# A nanobody against a halobacterial PRC-barrel protein

The target is a PRC-barrel domain-containing protein from Halobacteria, and the chain shown may be a single domain of it.

Target sequence: MCATFTAEDEGKDVVNDNGDQIGIVTEVDAGTAYVDPDPNVTDTFKSQLGWGDADEEAYPLDENNVKAVTDREIRLKRL

Starting nanobody (VHH): QVQLQESGGGLVQPGGSLRLSCAASGSISNFDEMGWYRQAPGKQREQVATITSGGSTDYADSVKGRFTISRDNAKNTVYLQMNSLKPEDTAVYYCNADNFNLPPGESESWGQGTQVTVSS

In silico complex, binder last:
Amino acid sequence: MCATFTAEDEGKDVVNDNGDQIGIVTEVDAGTAYVDPDPNVTDTFKSQLGWGDADEEAYPLDENNVKAVTDREIRLKRL
Amino acid sequence: QVQLQESGGGLVQPGGSLRLSCAASGSISNFDEMGWYRQAPGKQREQVATITSGGSTDYADSVKGRFTISRDNAKNTVYLQMNSLKPEDTAVYYCNADNFNLPPGESESWGQGTQVTVSS
């Protein structure tokens, strides 16, 4: 059984391995966290996360890119 | 790739203490960061404590004041001293080591995990 996100994860910052903010969780639906990317995130980095498709207000976060969570943050693996 | 082996887990009463050890198959002085993470069933993996090669530490808010991470380069071992244990500390605890000189996806080593259960 895969780990899932819950409504308690809404509003958490999504950060890269260095701690730089890349977005914020706006909604958790059916165990999936949806992220509104920070405007400064490069197209290359979005592509590495699978966020290269059409203009969207929020993108699903692939749990395979997640290293760990805290009470305030979702920390991503090095990409 | 360095192999990591955790030990020291077990069953303990609330308020008790455990000391986890993470023995590396090679020198730990080459890793930029080592740390402890934990995962309870059905939950995302949580960062518990980390220590850098320079000795800087970082702790999850839920464990500050109760847990202490340390390293012994001569023994190639990282420790987690866990005091004042609570039932919510119950999880599988994993050791992680990260060498930033290696490419992403190849830079980390994880142990197999050791179970910690806090129950009266």

Numbering is sequential along each chain and follows no antibody scheme. All structures and changes in binding come from computation on predicted interfaces; none is measured.

The site draws on both ends of the target chain. In the starting design, the nanobody's framework residues Arg45 and Gln47 form main-chain hydrogen bonds with target Val69, while Gln44 rests against target Ala3, Thr4, Phe5 and Val69. Target Lys67 lies against the nanobody's Tyr37 and Trp110 and forms a salt bridge with Glu108 of the CDR3 loop. In the same loop, Ser107 and the backbone of Leu102 hydrogen-bond to target Arg78, and Pro104 packs against target Arg78 and Leu79.

Each variant is made from and compared with the baseline, meaning the best design so far. All replacements are in the nanobody.

## The loops facing target Lys67 and Arg78

The variant E33F/D98E is predicted to destabilize the complex greatly. In the baseline, Glu33 of CDR1 grazes target Lys67, and Asp98 of CDR3 grazes both Lys67 and Arg78. Removing one acid and lengthening the other may spoil the charge match with these basic residues. The variant cannot be placed reliably on the target, so its contacts are unknown.

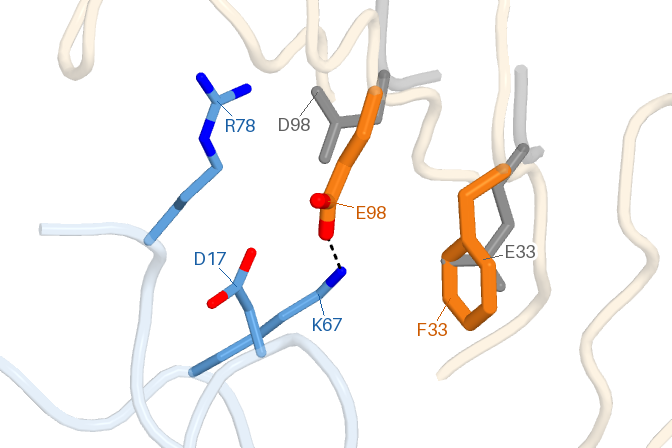
D98E and E33F near target Asp17, Lys67 and Arg78, with old side chains in gray, new ones in orange and target residues in blue. In every panel, a dashed line is a polar contact in that particular model; only those that persist from model to model count as bonds in the text.

For E33I/F100Y/L102V/P104L, the prediction is a less stable complex. The replacements reach both Leu102, whose backbone bonds to target Arg78, and Pro104, which lies against Arg78 and Leu79. No dependable binding geometry emerges. A branched valine and the loss of proline's ring could reshape the loop, though the lost charge at position 33 may also contribute.

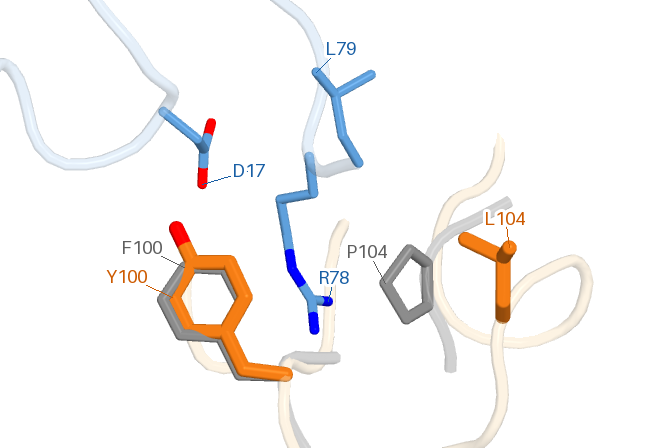
P104L and F100Y, laid onto the baseline pose beside target Asp17, Arg78 and Leu79.

E106L/E108D leaves predicted stability essentially unchanged and is not adopted. Position 106 has no lasting contact with the target as either glutamate or leucine. Asp108 keeps the salt bridge to target Lys67, which suggests that a shorter acid can serve here.

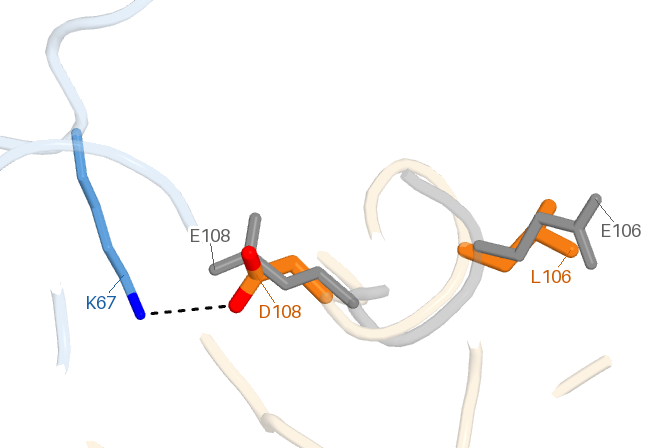
E108D and E106L, shown with target Lys67.

A large destabilization is predicted for N96R/D98E/F100E/L102M. The original Asn96, Asp98 and Phe100 only brush the target's Lys67 and Arg78 patch, and the new side chains cannot be located with confidence. Arginine at 96 would bring positive charge near Lys67, one possible cause among several.

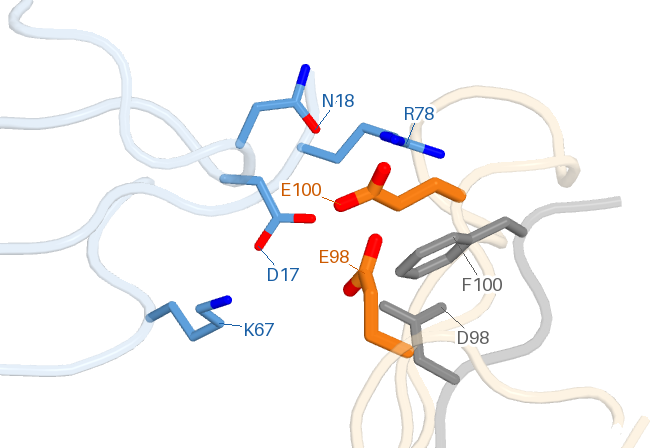
F100E and D98E with target Asp17, Asn18, Lys67 and Arg78.

D98W/N99Y is predicted to destabilize the complex severely. Two small polar residues at the edge of target Arg78 become bulky aromatics, and the binding geometry becomes uncertain. Crowding within CDR3 and loss of the aspartate's charge are both plausible reasons.

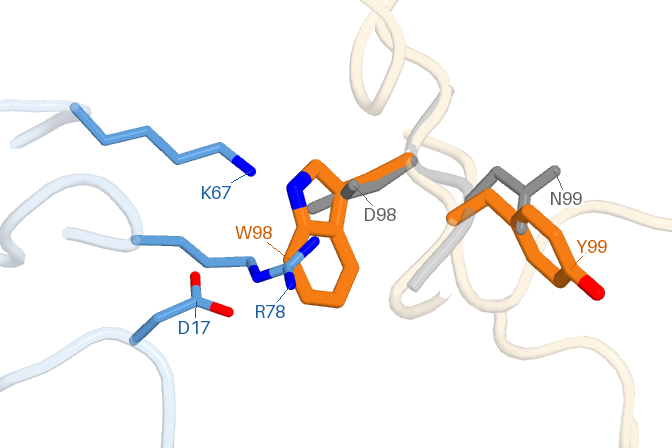
D98W and N99Y, superposed on the baseline pose near target Asp17, Lys67 and Arg78.

With D98W/P104I, the modelled complex is far less stable. The variant gives up the acid near target Lys67 and Arg78 along with the proline against Arg78 and Leu79, and it has no well-defined placement. Tryptophan at 98 is common to this result and the previous one, but neither isolates it.

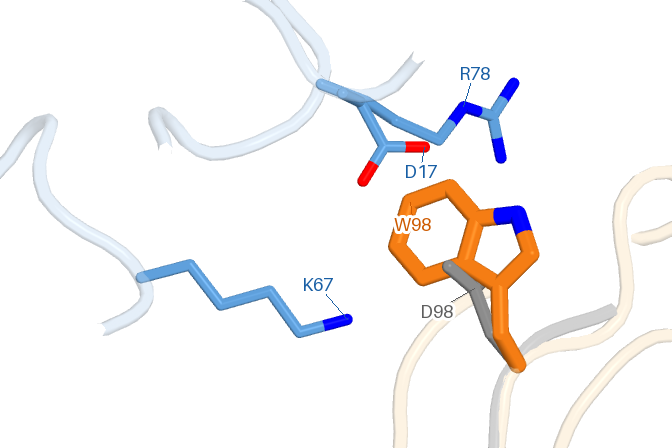
D98W, overlaid on the baseline pose with target Asp17, Lys67 and Arg78.

The combination N96A/D98K/P104V/E108S is predicted to be strongly destabilizing. Serine cannot reproduce the salt bridge from Glu108 to target Lys67, and lysine at 98 reverses a charge beside two basic target residues. The new contacts are unresolved, but a less negative loop probably suits this patch poorly.

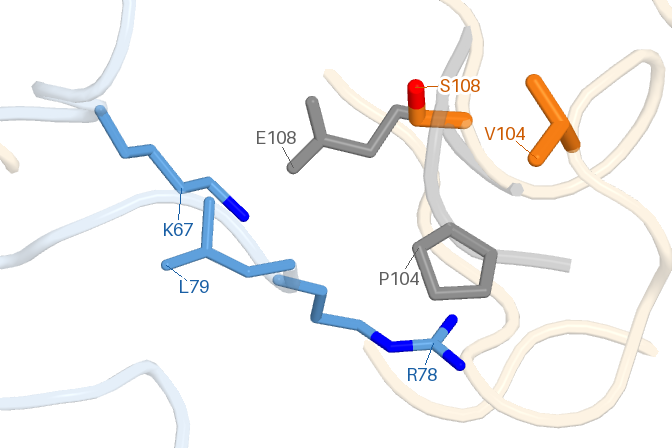
P104V and E108S, laid onto the baseline pose near target Lys67, Arg78 and Leu79.

E33L/N96V/D98G/F100L sharply lowers predicted stability. Three polar side chains on the fringe of target Lys67 disappear, as does the ring skimming Arg78, and no reliable arrangement remains. The lysine may be left in less favorable surroundings, and glycine may also loosen the loop.

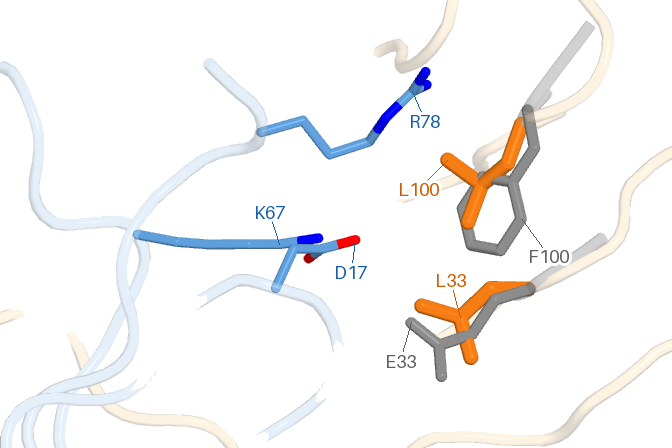
F100L and E33L, superposed on the baseline pose with target Asp17, Lys67 and Arg78.

## CDR3 and the target's C-terminal segment

N96R/P104I is predicted to destabilize the complex markedly. Asn96 lightly touches target Lys67 in the baseline, so an arginine there could be repelled. Isoleucine preserves the nonpolar character of Pro104, next to target Arg78 and Leu79, but frees its backbone. Without a trustworthy structure, these effects cannot be separated.

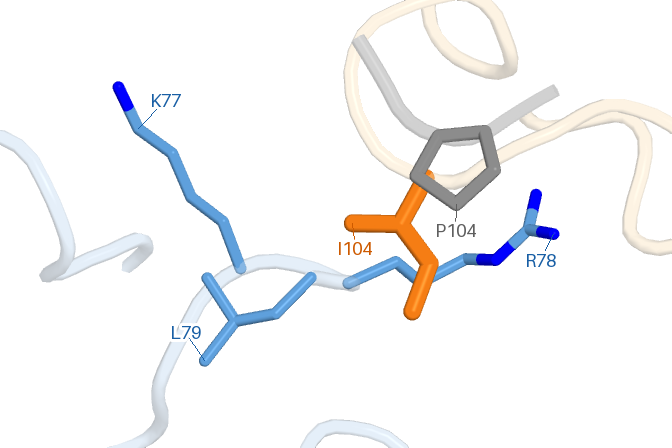
P104I, overlaid on the baseline pose beside target Lys77, Arg78 and Leu79.

The prediction for N96Y/N99W/P104Q/S107Q is a large loss of stability. Aromatic rings replace two peripheral asparagines, while glutamines replace the proline that packs against target Arg78 and the serine that bonds to it. Every new side chain is larger, so crowding is possible, although their positions are uncertain.

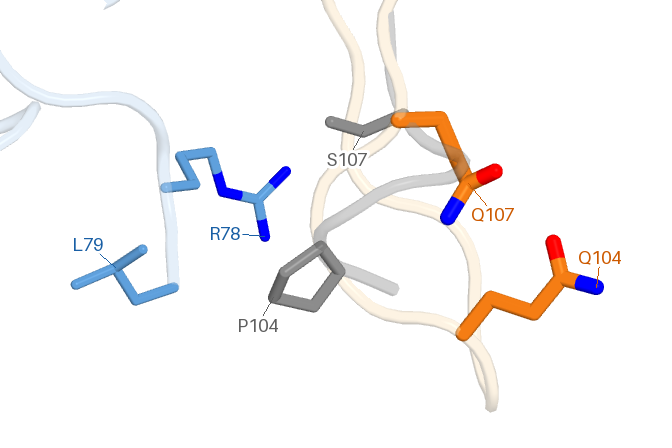
P104Q and S107Q, laid onto the baseline pose with target Arg78 and Leu79.

Together, E33I/N99V are predicted to destabilize the complex greatly. Glu33 and Asn99 make only glancing contact with target Lys67 and Arg78, respectively, and the variant has no convincing placement. Such slight contacts do not explain so large an effect.

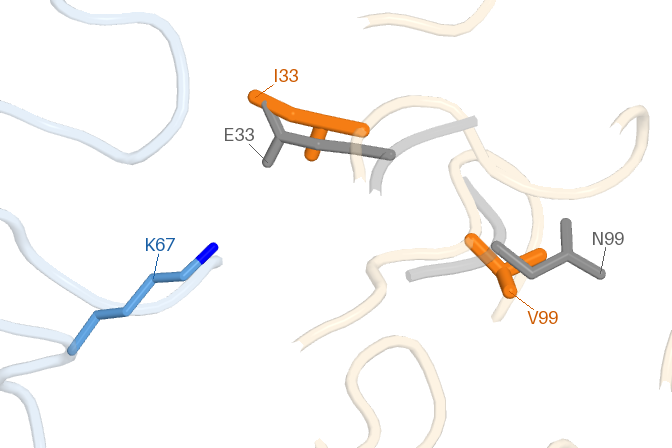
E33I and N99V, shown with target Lys67.

Predicted stability falls steeply with N99R/F100L/P104R/E108P. Two arginines enter positions bordering target Arg78, and proline removes the acid that pairs with target Lys67. No new contacts can be assigned, but charge repulsion and a distorted backbone are reasonable suspects.

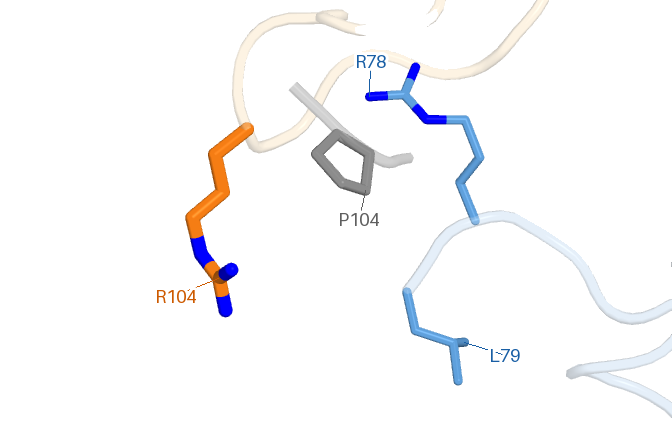
P104R, superposed on the baseline pose near target Arg78 and Leu79.

N30G/F100Y/L102T/P104I is predicted to be about neutral, so the baseline stands. Position 30 in CDR1 has no steady contact before or after, and Tyr100 grazes target Asp17, Asn18 and Arg78. Thr102 lacks the earlier backbone bond to Arg78, and Ile104 merely brushes the residues that proline packed against. New framework contacts, from Gln47 to target Thr70 and from Asp61 to target Asp71, may compensate. Isoleucine at 104 is thus tolerable in this setting, a warning against blaming it alone for earlier losses.

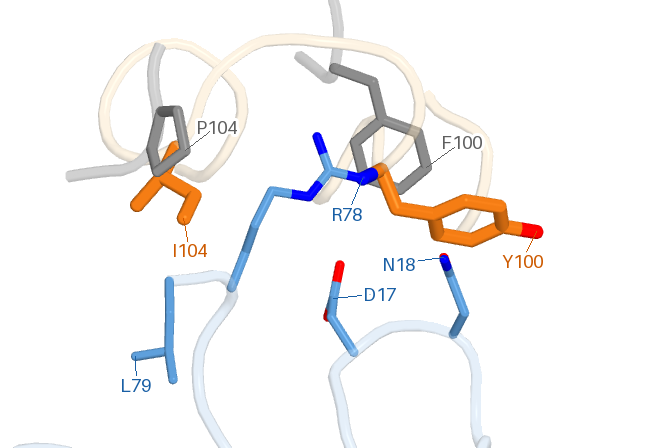
P104I and F100Y with target Asp17, Asn18, Arg78 and Leu79.

N96Q/F100W makes little difference to predicted stability and is not carried forward. Like their predecessors, Gln96 skims target Lys67 and Trp100 skims Arg78. The salt bridge from Glu108 to target Lys67 disappears without evident cost, so that pairing seems dispensable here.

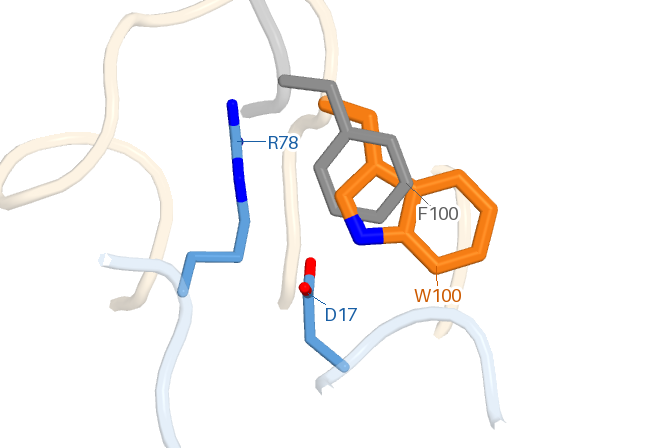
F100W beside target Asp17 and Arg78.

N96Y/E108Q is predicted to destabilize the complex heavily. Both positions adjoin target Lys67 in the baseline, and the variant cannot be positioned with confidence. Since the previous variant tolerates losing the salt bridge, the bulk of tyrosine or the outright removal of a negative charge may matter more than the bridge itself.

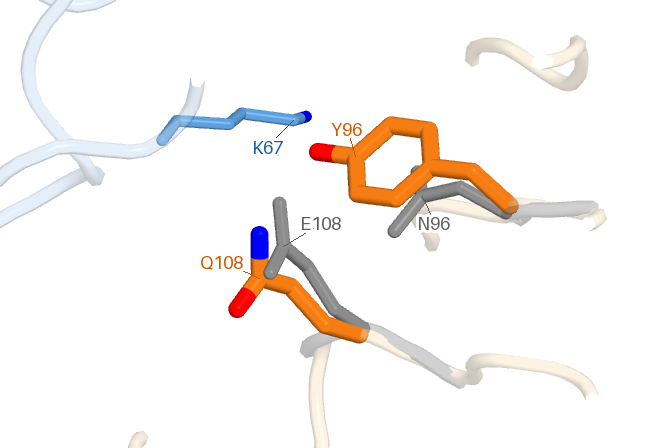
E108Q and N96Y, overlaid on the baseline pose with target Lys67.

## CDR2, CDR3 and the target's arginines

D58E/S107N is predicted to stabilize the complex and becomes the baseline. In CDR2, Asp58 has no steady partner on the target, whereas Glu58 forms a salt bridge with Arg75 on a target strand. Glutamate's extra methylene group presumably supplies the reach. Asn107 packs against target Arg78 in place of serine's hydrogen bond. The new bridge is an attractive explanation, but neither replacement is tested alone.

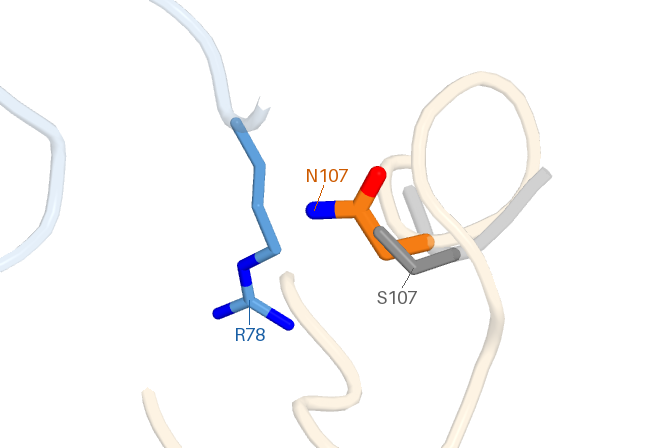
S107N beside target Arg78.

Adding N99Q/F100D/L102A/P104A is predicted to stabilize the complex further, and all four replacements are kept. In the D58E/S107N baseline, Phe100 packs against target Arg78 and bonds to it through the backbone, while Asn99 and Leu102 only graze it. Now Gln99, Asp100 and Ala102 all make backbone hydrogen bonds to Arg78, and Ala104 maintains the packing against Arg78 and Leu79.

Arginine can donate hydrogen bonds to several carbonyl groups at once, and the revised loop may fit around it more closely. Elsewhere, Gln47 and Asp61 gain packing against target Thr70 and Asp71, respectively, while target Lys67 loses a salt bridge with Asp98 and packing with Glu108. No single replacement can be credited.

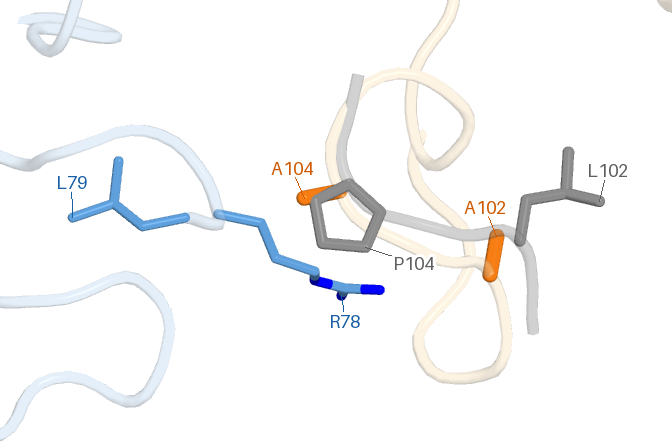
P104A and L102A with target Arg78 and Leu79.

On this baseline, D98S/N101H/A102G/N107S is predicted to destabilize the complex greatly. All four positions lose contact with target Arg78, including the salt bridge from Asp98, the backbone bond from Ala102 and the packing of Asn107. The unchanged Gln99 and Ala104 also lose their hold on Arg78, and Glu58 loses its bridge to target Arg75, although Glu108 regains packing against Lys67. Removing the acid and adding a flexible glycine may release the loop as a whole.

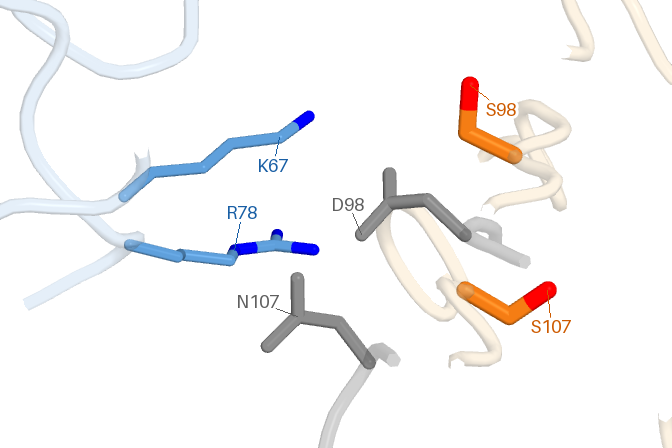
D98S and N107S with target Lys67 and Arg78.

## The whole interface

The best design carries D58E/N99Q/F100D/L102A/P104A/S107N. It is predicted to form a far more stable complex than the starting nanobody, with moderate confidence in the modelled interface.

Final sequence: QVQLQESGGGLVQPGGSLRLSCAASGSISNFDEMGWYRQAPGKQREQVATITSGGSTEYADSVKGRFTISRDNAKNTVYLQMNSLKPEDTAVYYCNADQDNAPAGENESWGQGTQVTVSS

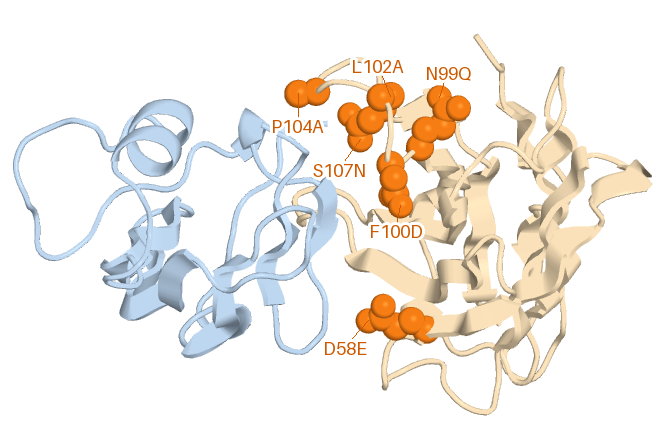
The final complex, with the target in pale blue, the nanobody in pale orange and side chains that differ from the start as orange spheres.

The predictions favor a binder whose framework lies along the target strand containing Lys67 and Val69. Aromatic Tyr37 and Trp110 pack against the lysine, Arg45 and Gln47 pair with the backbone of the valine, and Gly42 and Gln44 engage the target's N-terminal loop. These positions are never varied, so their importance is inferred from contacts alone.

Around that core, the favored design meets basic target residues with acids: Glu58 for Arg75, Asp98 for Arg78 and Glu108 for Lys67, where aspartate also appears to serve. CDR3 holds target Arg78 largely through the backbone at 99, 100 and 102. Polar glutamine at 99, small alanines at 102 and 104, and asparagine at 107 suit this arrangement, while position 100 accepts varied side chains.

The predictions disfavor variants that replace Asp98, even with glutamate, or remove the acid at 33 or 108. They also disfavor those with arginine, valine or an aromatic residue at 96 or 99. Because these replacements always come with others, the general preference is firmer than any single rule: an acidic, polar surface whose backbone can settle around target Arg78.